Interviewer: The target is the transcriptional regulator MraZ from Alphaproteobacteria: MVSEAFRGEFYQKVDSKARVSIPAAFRRILEAEDASTTESRPRVYMVYGGKNRNFVECYSKAGADALAAKIEGMEMGSPERDRAERDLISRSVMVEIEPDGRIVLPLKVRAKMGFSAEESAGEAAFAGFTNRFKLYRREVYDAENEDDDDDGVDPLALVGRASRAG

The starting nanobody is: EVQLVESGGGLVQPGGSLTLSCAASGSTSNIQVMAWYRQAPGKKRELVAGIWRAGATIYMDSVKGRFTISRDNAKNSVYLQMNSLRAEDTAVYYCAAFEIFGADAGNYGVYWGQGTLVTVSS

Structure prediction before any mutation:
């Protein structure tokens, strides 16, 4: 199966038990990139680290393995590798996707998104970023989009600038 | 662990203003979100406003345009400027801090202040 990019913006209700449906398009990619899905439930890996991040970054099994491999290629013991391991590996949790396509948001993920036990119902934004997707509390996602400035640069021109390394 | 100290509550007339303050101390470097909640008599505690470390803010609908949340990262403090106060804003206001990397899973990584009473009386 050809790898498919996570594309699009989706808004999903978070219920009082902190359950949220993964968009069907994203669920298909998570299933396709998880070799164990014929024998067990598909997995999503949720990175809640990084103090300058207002979002949780989510990976398929294969995407999470690729991220770990990149980190393993960093200089052993370097401060950069230690920080990457702390924020991207230690501050990460694996979640199984239920048969109905929902996940239960783990406690640290809820805290990162700003959901407390007092208000576990709400709305989440799922945004595709090619090899991963980002998960936000809806209001935070909307606020970040309001703050985006248009610098007048054609998006396709940006792709030309950075495409040499893939 | 994080300790939160709130101040600024009191009695105010409708249309008046108050500023609530909350200072965080202790292991504050991992606080990602600071927020104000309130609880009116007989009601559930509800989110009023929140501010993320990177600056994103949210407000409940009934306070948009009247309340402003701000954060002073150097002082580990959060403020709630409350303008055009109404009787329905009467509540105990609680500061909350969301610490992603803290040890207390029972609190979902959330620390609470003791609360400060705001009374808007006509």
């Amino acid at each position: 199966m050809v790898s498919e990019a996570f594309r699009g913006e989706f808004y999903q209700k978070v219920d009082s038990k902190a359950r949220v449906s993964i968009p069907a398009a994203f669920r298909r990619i998570l299933e396709a990139e998880d070799a164990s899905t014929t024998e067990s439930r598909p997995r999503v890996y949720m990175v809640y680290g990084g103090k300058n991040r207002n979002f949780v970054e989510c990976y398929s099994k294969a995407g999470a393995d690729a991220l770990a491999a990149k980190i393993e290629g960093m200089e052993m013991g370097s401060p950069e590798r230690d920080r990457a391991e702390r924020d991207l590996i230690s501050r990460s949790v694996m979640v199984e996707i239920e048969p109905d396509g929902r996940i239960v948001l783990p406690l640290k993920v809820r805290a990162k998104m700003g959901f407390s036990a007092e208000e576990s119902a709400g709305e989440a934004a799922f945004a595709g970023f090619t090899n991963r997707f980002k998960l936000y509390r809806r209001e935070v996602y909307d606020a970040e989009n309001e703050d985006d400035d248009d610098d007048g640069v054609d998006p396709l021109a940006l792709v030309g600038r950075a495409s040499r390394a893939g | 662990e994080v300790q939160l100290v709130e101040s600024g509550g009191g009695l105010v007339q409708p249309g008046g203003s108050l500023t609530l303050s909350c200072a965080a101390s202790g292991s504050t470097s991992n606080i990602q979100v600071m927020a104000w909640y309130r609880q009116a008599p007989g009601k559930k505690r509800e989110l009023v406003a929140g501010i993320w470390r990177a600056g994103a803010t949210i407000y409940m609908d009934s306070v948009k345009g009247r309340f402003t949340i701000s954060r002073d990262n150097a002082k580990n403090s959060v403020y709630l400027q409350m303008n055009s106060l109404r009787a329905e804003d009467t509540a105990v206001y609680y500061c909350a801090a969301f610490e992603i990397f803290g040890a207390d899973a029972g609190n979902y990584g959330v620390y609470w202040g003791q609360g400060t009473l705001v009374t808007v009386s006509s």

Designer: All structures and outcomes here are computed predictions, not laboratory measurements.

Interviewer: The first round edits the binder with Q32E+W52N+A54E. Q32 touches target K51 and hydrogen-bonds to K112, W52 rests on target N54 and V140, and A54 meets target N52. What happens?

Designer: A large predicted loss, with no reliable placement of the binder. Removing the broad tryptophan ring may contribute, but the edits cannot be separated.

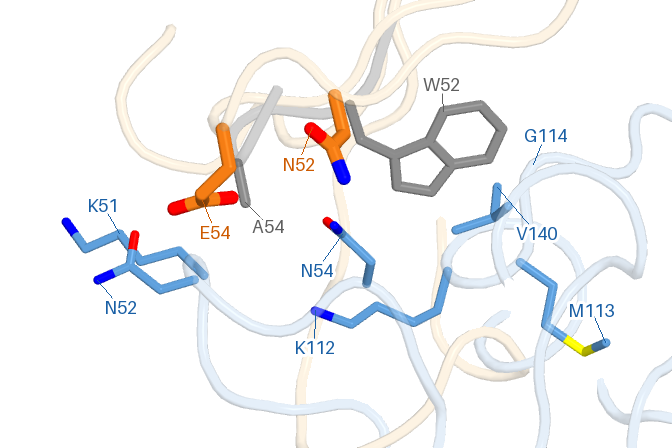
W52N+A54E overlaid on the parent pose near target N52, N54 and V140, with old side chains gray, new ones orange and target residues blue. Only one of the repeated predictions is pictured each time, with dashes for its possible hydrogen bonds; the description keeps to bonds found in a majority of the models.

Interviewer: What about W52Y+F101W+Y108Q? Besides W52 in CDR2, this changes two CDR3 residues: F101, against target R91, and Y108, against target L107.

Designer: It is predicted to destabilize the complex greatly, leaving the new contacts uncertain. Keeping positions 52 and 101 aromatic is not enough in this combination.

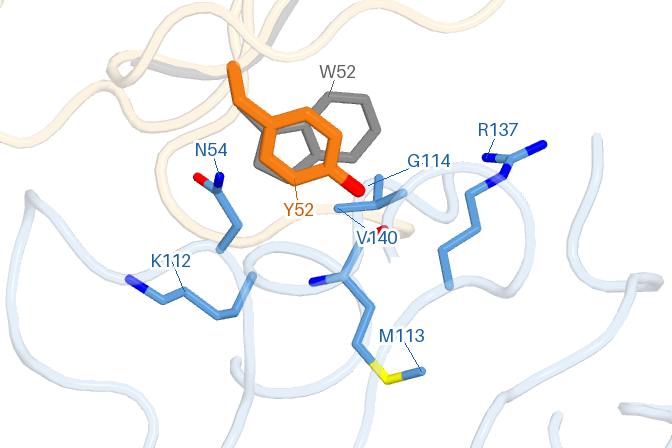
W52Y overlaid on the parent pose near target N54, R137 and V140.

Interviewer: And W52T+A54T+I100M? Alongside the CDR2 pair, it replaces I100, which contacts target Y48, A111 and K112 and hydrogen-bonds through its backbone to K108.

Designer: Binding is predicted to weaken sharply, and no dependable arrangement emerges. Threonine covers much less surface than tryptophan, though the other edits could also matter.

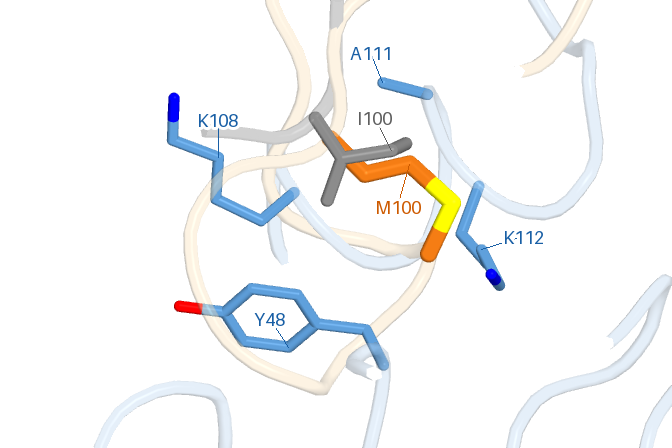
I100M overlaid on the parent pose near target Y48, A111 and K112.

Interviewer: W52N+A54E+A105P changes the same CDR2 pair, plus A105 in CDR3, which has no consistent target contact. How does it fare?

Designer: Another large predicted loss, with the pose unresolved. It shares W52N+A54E with the first round, which casts suspicion on that pair, although proline could also reshape CDR3.

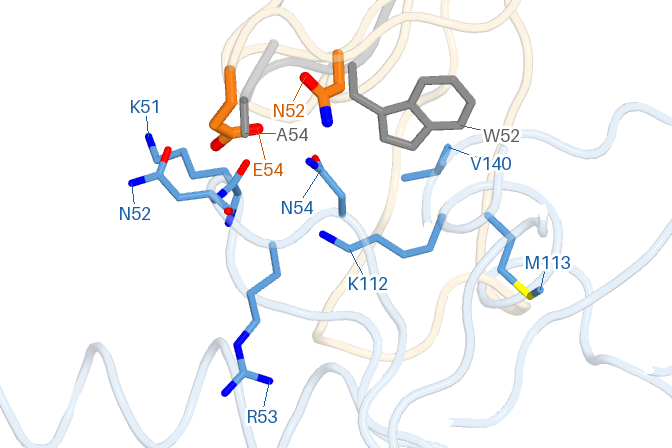
W52N+A54E overlaid on the parent pose near target N52, N54 and V140.

Interviewer: V33A shortens a CDR1 residue that only grazes target A111, K112 and G114. What follows?

Designer: It is predicted to weaken binding, and the binder's placement becomes uncertain. Such light contacts hardly explain that; valine may help support the neighbouring binder loops.

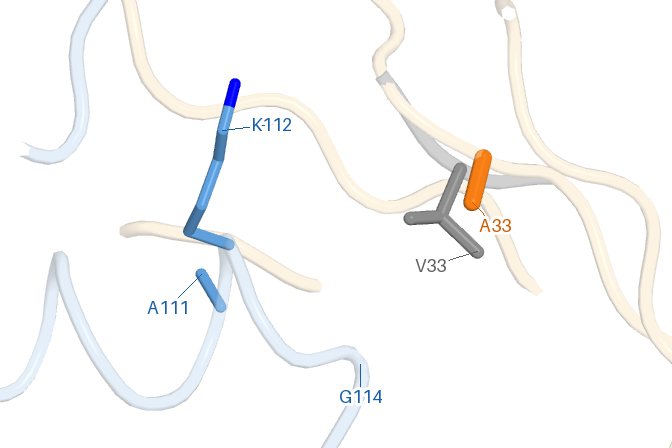
V33A beside target A111, K112 and G114.

Interviewer: F98Y adds a hydroxyl to a CDR3 ring lying across target A111, G114, F115 and S116. What is the effect?

Designer: A predicted loss. Tyrosine keeps those partners, but the backbone hydrogen bond from binder G102 to target K108 disappears. Accommodating the hydroxyl may shift the loop.

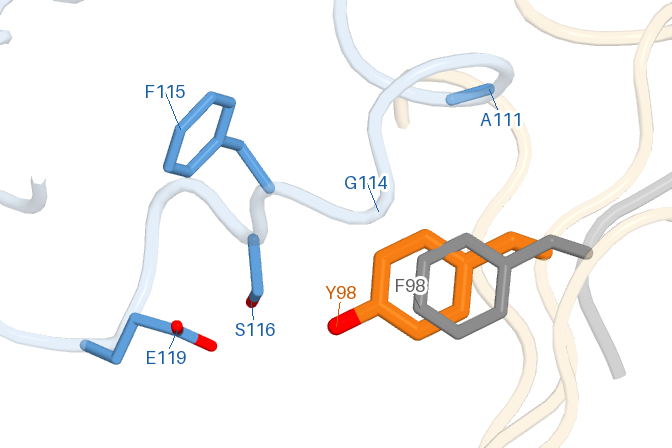
F98Y beside target A111, G114, F115 and S116.

Interviewer: W52Y+F98V+Y108F alters the rings facing target V140, F115 and L107, respectively. How does that compare?

Designer: It is predicted to destabilize the complex severely, without a trustworthy pose. Valine probably cannot span the surface F98 covers, but its effect is mixed with the other changes.

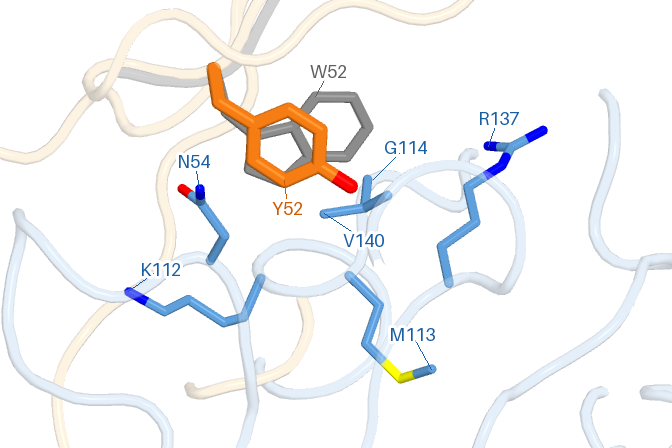
W52Y overlaid on the parent pose near target N54, G114 and V140.

Interviewer: Q32Y replaces the CDR1 glutamine that touches target K51 and hydrogen-bonds to K112. What does a ring do there?

Designer: It is predicted to weaken binding. Tyrosine lies against target K51 and K112 and hydrogen-bonds to target N54 and the R53 backbone. However, the bond to K112 goes, as does binder G102's bond to target K108. The new contacts apparently do not compensate.

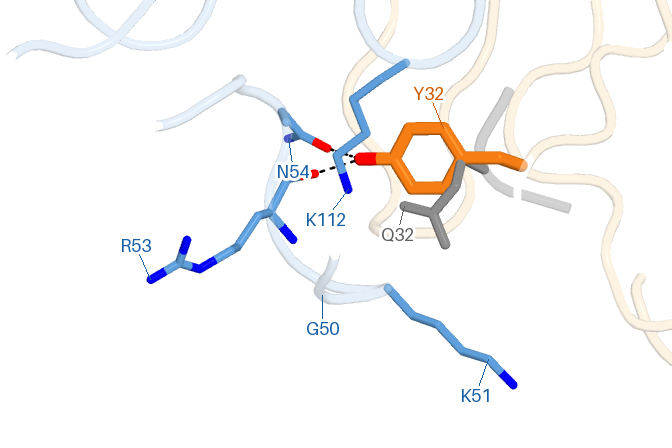
Q32Y beside target K51, R53, N54 and K112.

Interviewer: Next is V33T+R53Y+I100M. Binder R53 presses against the similarly charged target K51, while V33 and I100 sit by target A111 and K112. The result?

Designer: A large predicted loss, with no settled pose. Any relief of charge repulsion seems outweighed, though no single edit can be blamed.

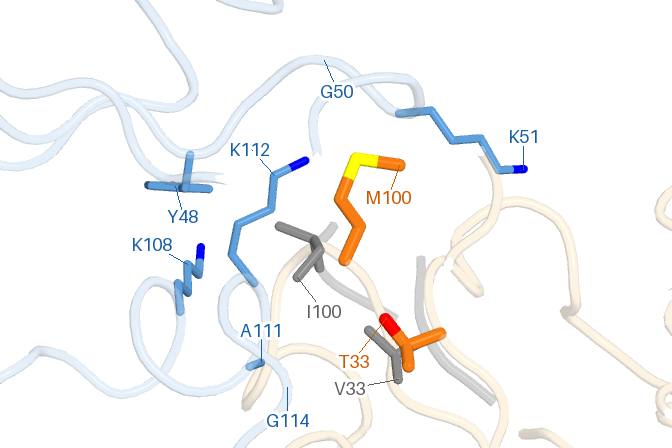
I100M+V33T near target Y48, A111, K112 and G114.

Interviewer: What about I100F alone, where isoleucine fits against target Y48, A111 and K112?

Designer: Predicted binding falls steeply, and the contacts can no longer be assigned. A rigid ring is probably too bulky beside this target helix. The starting nanobody remains the parent sequence.

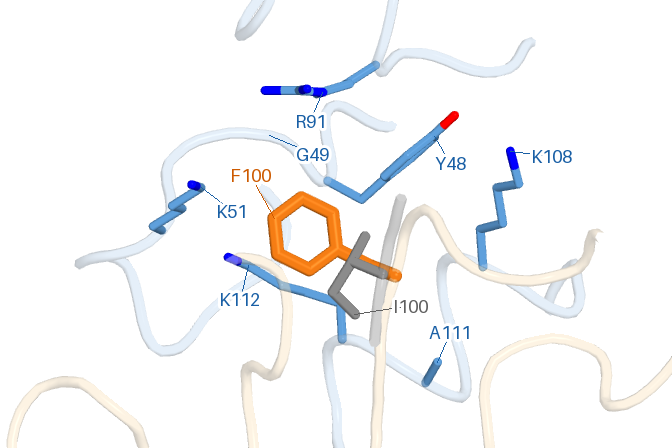
I100F among target Y48, K108, A111 and K112.

Interviewer: F101E puts an acid where phenylalanine leans on target R91. How does it fare?

Designer: It is predicted to stabilize the complex and joins the parent sequence. E101 forms a salt bridge with R91, the likely source of the gain. Binder Q32 also settles against target K112, and binder A103 against target L107 and K108, although binder G102 loses its backbone hydrogen bond.

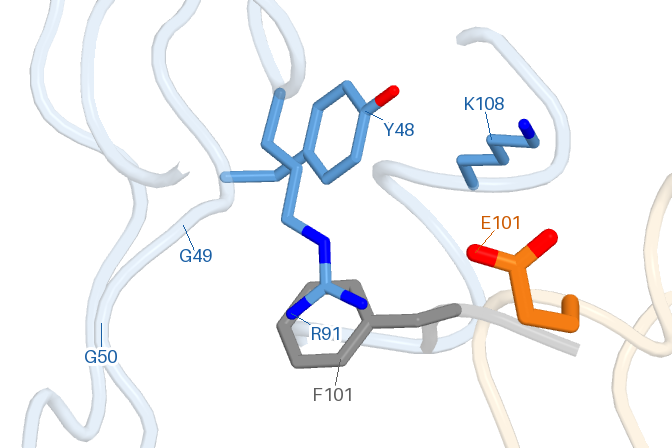
F101E near target Y48, R91 and K108.

Interviewer: In that parent sequence, W52 contacts target N54, R137 and V140. What does W52N do alone?

Designer: It brings a large predicted loss and no credible pose. This isolates position 52: a small amide probably cannot replace the ring's broad packing, which may also help explain the earlier combinations lacking W52.

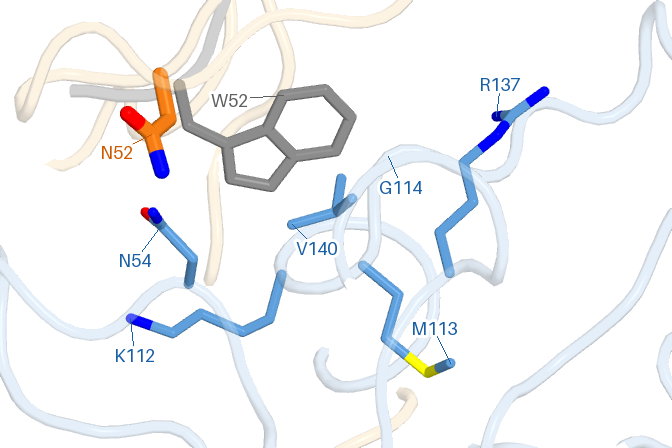
W52N overlaid on the parent pose near target N54, R137 and V140.

Interviewer: R53N removes the CDR2 positive charge that sits against target K51. What happens?

Designer: It is predicted to strengthen binding and is carried forward with E101. Binder N53 still touches K51 and now hydrogen-bonds to its backbone, while binder I100 gains contact with target R91. A neutral amide plausibly exchanges repulsion for a useful polar contact.

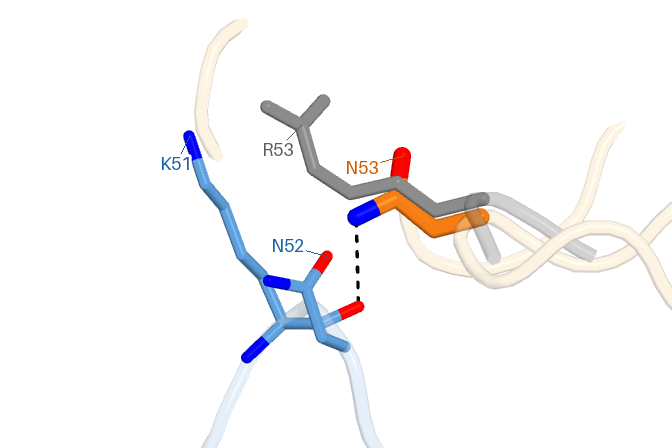
R53N beside target K51 and N52.

Interviewer: Now Q32D+N53E+Y108M. Q32 hydrogen-bonds to target K112, N53 to the target K51 backbone, and Y108 touches target L107 and A117. The outcome?

Designer: A large predicted loss, with the binding geometry unclear. Acids near lysines sound attractive, but these may lack the reach or hydrogen-bonding pattern of the amides. Methionine could contribute too.

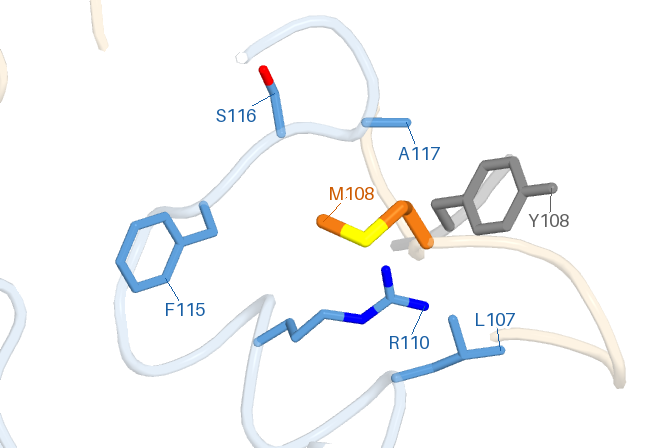
Y108M near target L107, R110 and A117.

Interviewer: What about N30G+I100S+E101F? All three old residues meet target R91: N30 in CDR1 by a hydrogen bond, E101 by its salt bridge, and I100 by packing that also involves target Y48.

Designer: A predicted gain, making this the parent sequence. G30 has no lasting contact. S100 hydrogen-bonds to the target K108 backbone and touches A111 and K112, while F101 spreads over target Y48, G49, G50, K51 and R91. Binder G102 regains its bond to K108 and binder V33 meets target G114, though binder N53 and A103 lose their packing.

Phenylalanine now covers more of the target than it does in the starting design. The smaller residues at 30 and 100 may give it room, but the credit belongs to the combination.

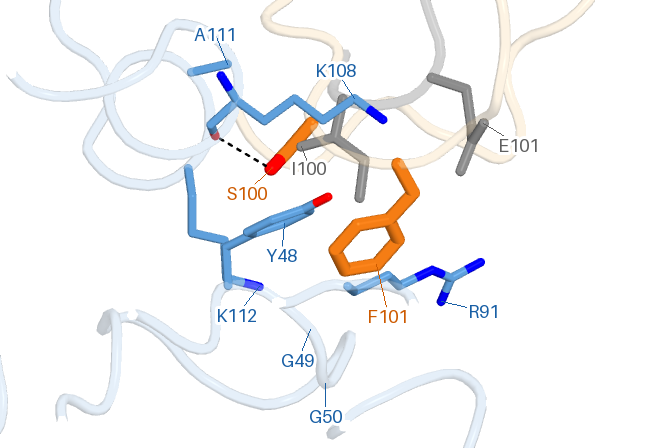
E101F+I100S near target Y48, G49, G50, R91 and K108.

Interviewer: I58T changes a CDR2 residue nestled against target R137, E139 and V140. What follows?

Designer: It is predicted to destabilize the complex greatly, with no convincing placement. Threonine is shorter and more polar, so it probably covers V140 and the carbon chains of the charged residues poorly.

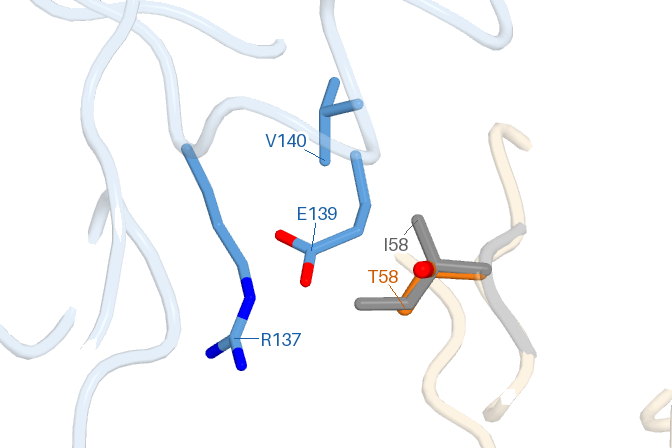
I58T overlaid on the parent pose beside target R137, E139 and V140.

Interviewer: And I58A+F101W+Y108T? I58 has those same partners, F101 covers the target's Y48 loop and R91, and Y108 now only brushes target L107.

Designer: Binding is predicted to weaken drastically, leaving the interface undefined. Shortening I58 is a plausible cause given I58T, though tryptophan may also crowd position 101.

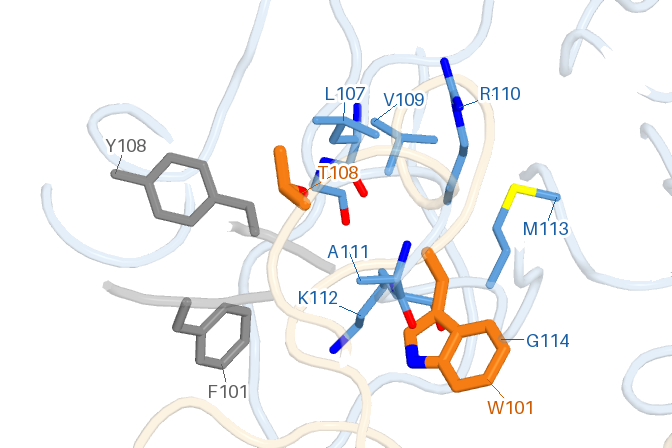
F101W+Y108T overlaid on the parent pose near target L107 through G114.

Interviewer: Y108A removes the ring that skims target L107. How does it compare?

Designer: Predicted binding is essentially unchanged, and the parent sequence stays. Alanine also makes only glancing contact with L107, suggesting the ring contributes little here.

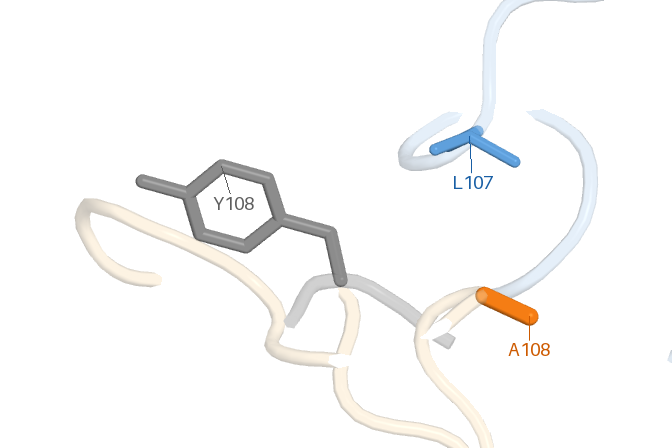
Y108A beside target L107, with the parent binder overlaid on the new pose.

Interviewer: Which design ranks highest overall?

Designer: The one differing from the start by N30G+R53N+I100S, with position 101 back at phenylalanine. It shows a large predicted gain over the start and a confidently modelled interface: EVQLVESGGGLVQPGGSLTLSCAASGSTSGIQVMAWYRQAPGKKRELVAGIWNAGATIYMDSVKGRFTISRDNAKNSVYLQMNSLRAEDTAVYYCAAFESFGADAGNYGVYWGQGTLVTVSS

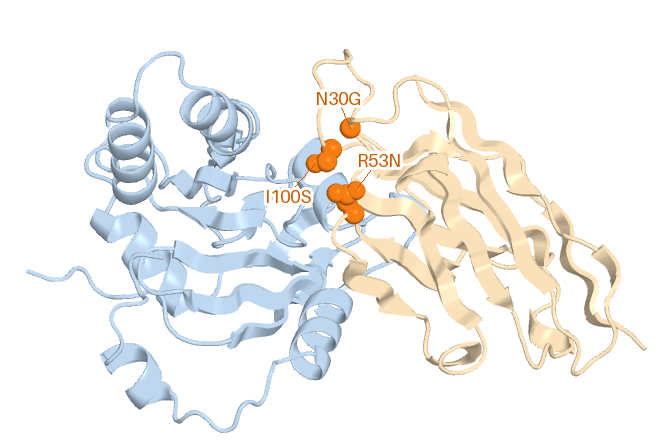
The whole final complex, with the target pale blue, the binder pale orange and side chains differing from the start as orange spheres.

Interviewer: What does this target want from a binder?

Designer: The predictions favor substantial nonpolar side chains at binder positions 52, 58 and 98. W52 covers target N54, M113, G114, R137 and V140 and hydrogen-bonds to the K112 backbone. I58 meets target R137, E139 and V140, and F98 lies over target A111 and G114 through S116.

Around them, neutral hydrogen-bonding residues are favored: Q32 for target K112, N53 for the target K51 backbone, and S100, alongside the G102 backbone, for target K108. Position 101 appears to depend on its neighbours: glutamate beats phenylalanine beside I100, while the best design has phenylalanine with G30 and S100. In the framework, unvaried here, Y37 hydrogen-bonds to target S116 and E119, and R45 and W112 touch target E118.

The predictions argue against shrinking binder W52, I58 or V33, adding a hydroxyl to F98, placing tyrosine at 32 or phenylalanine at 100, and keeping arginine at 53 beside target K51. Binder position 108 can do without its ring.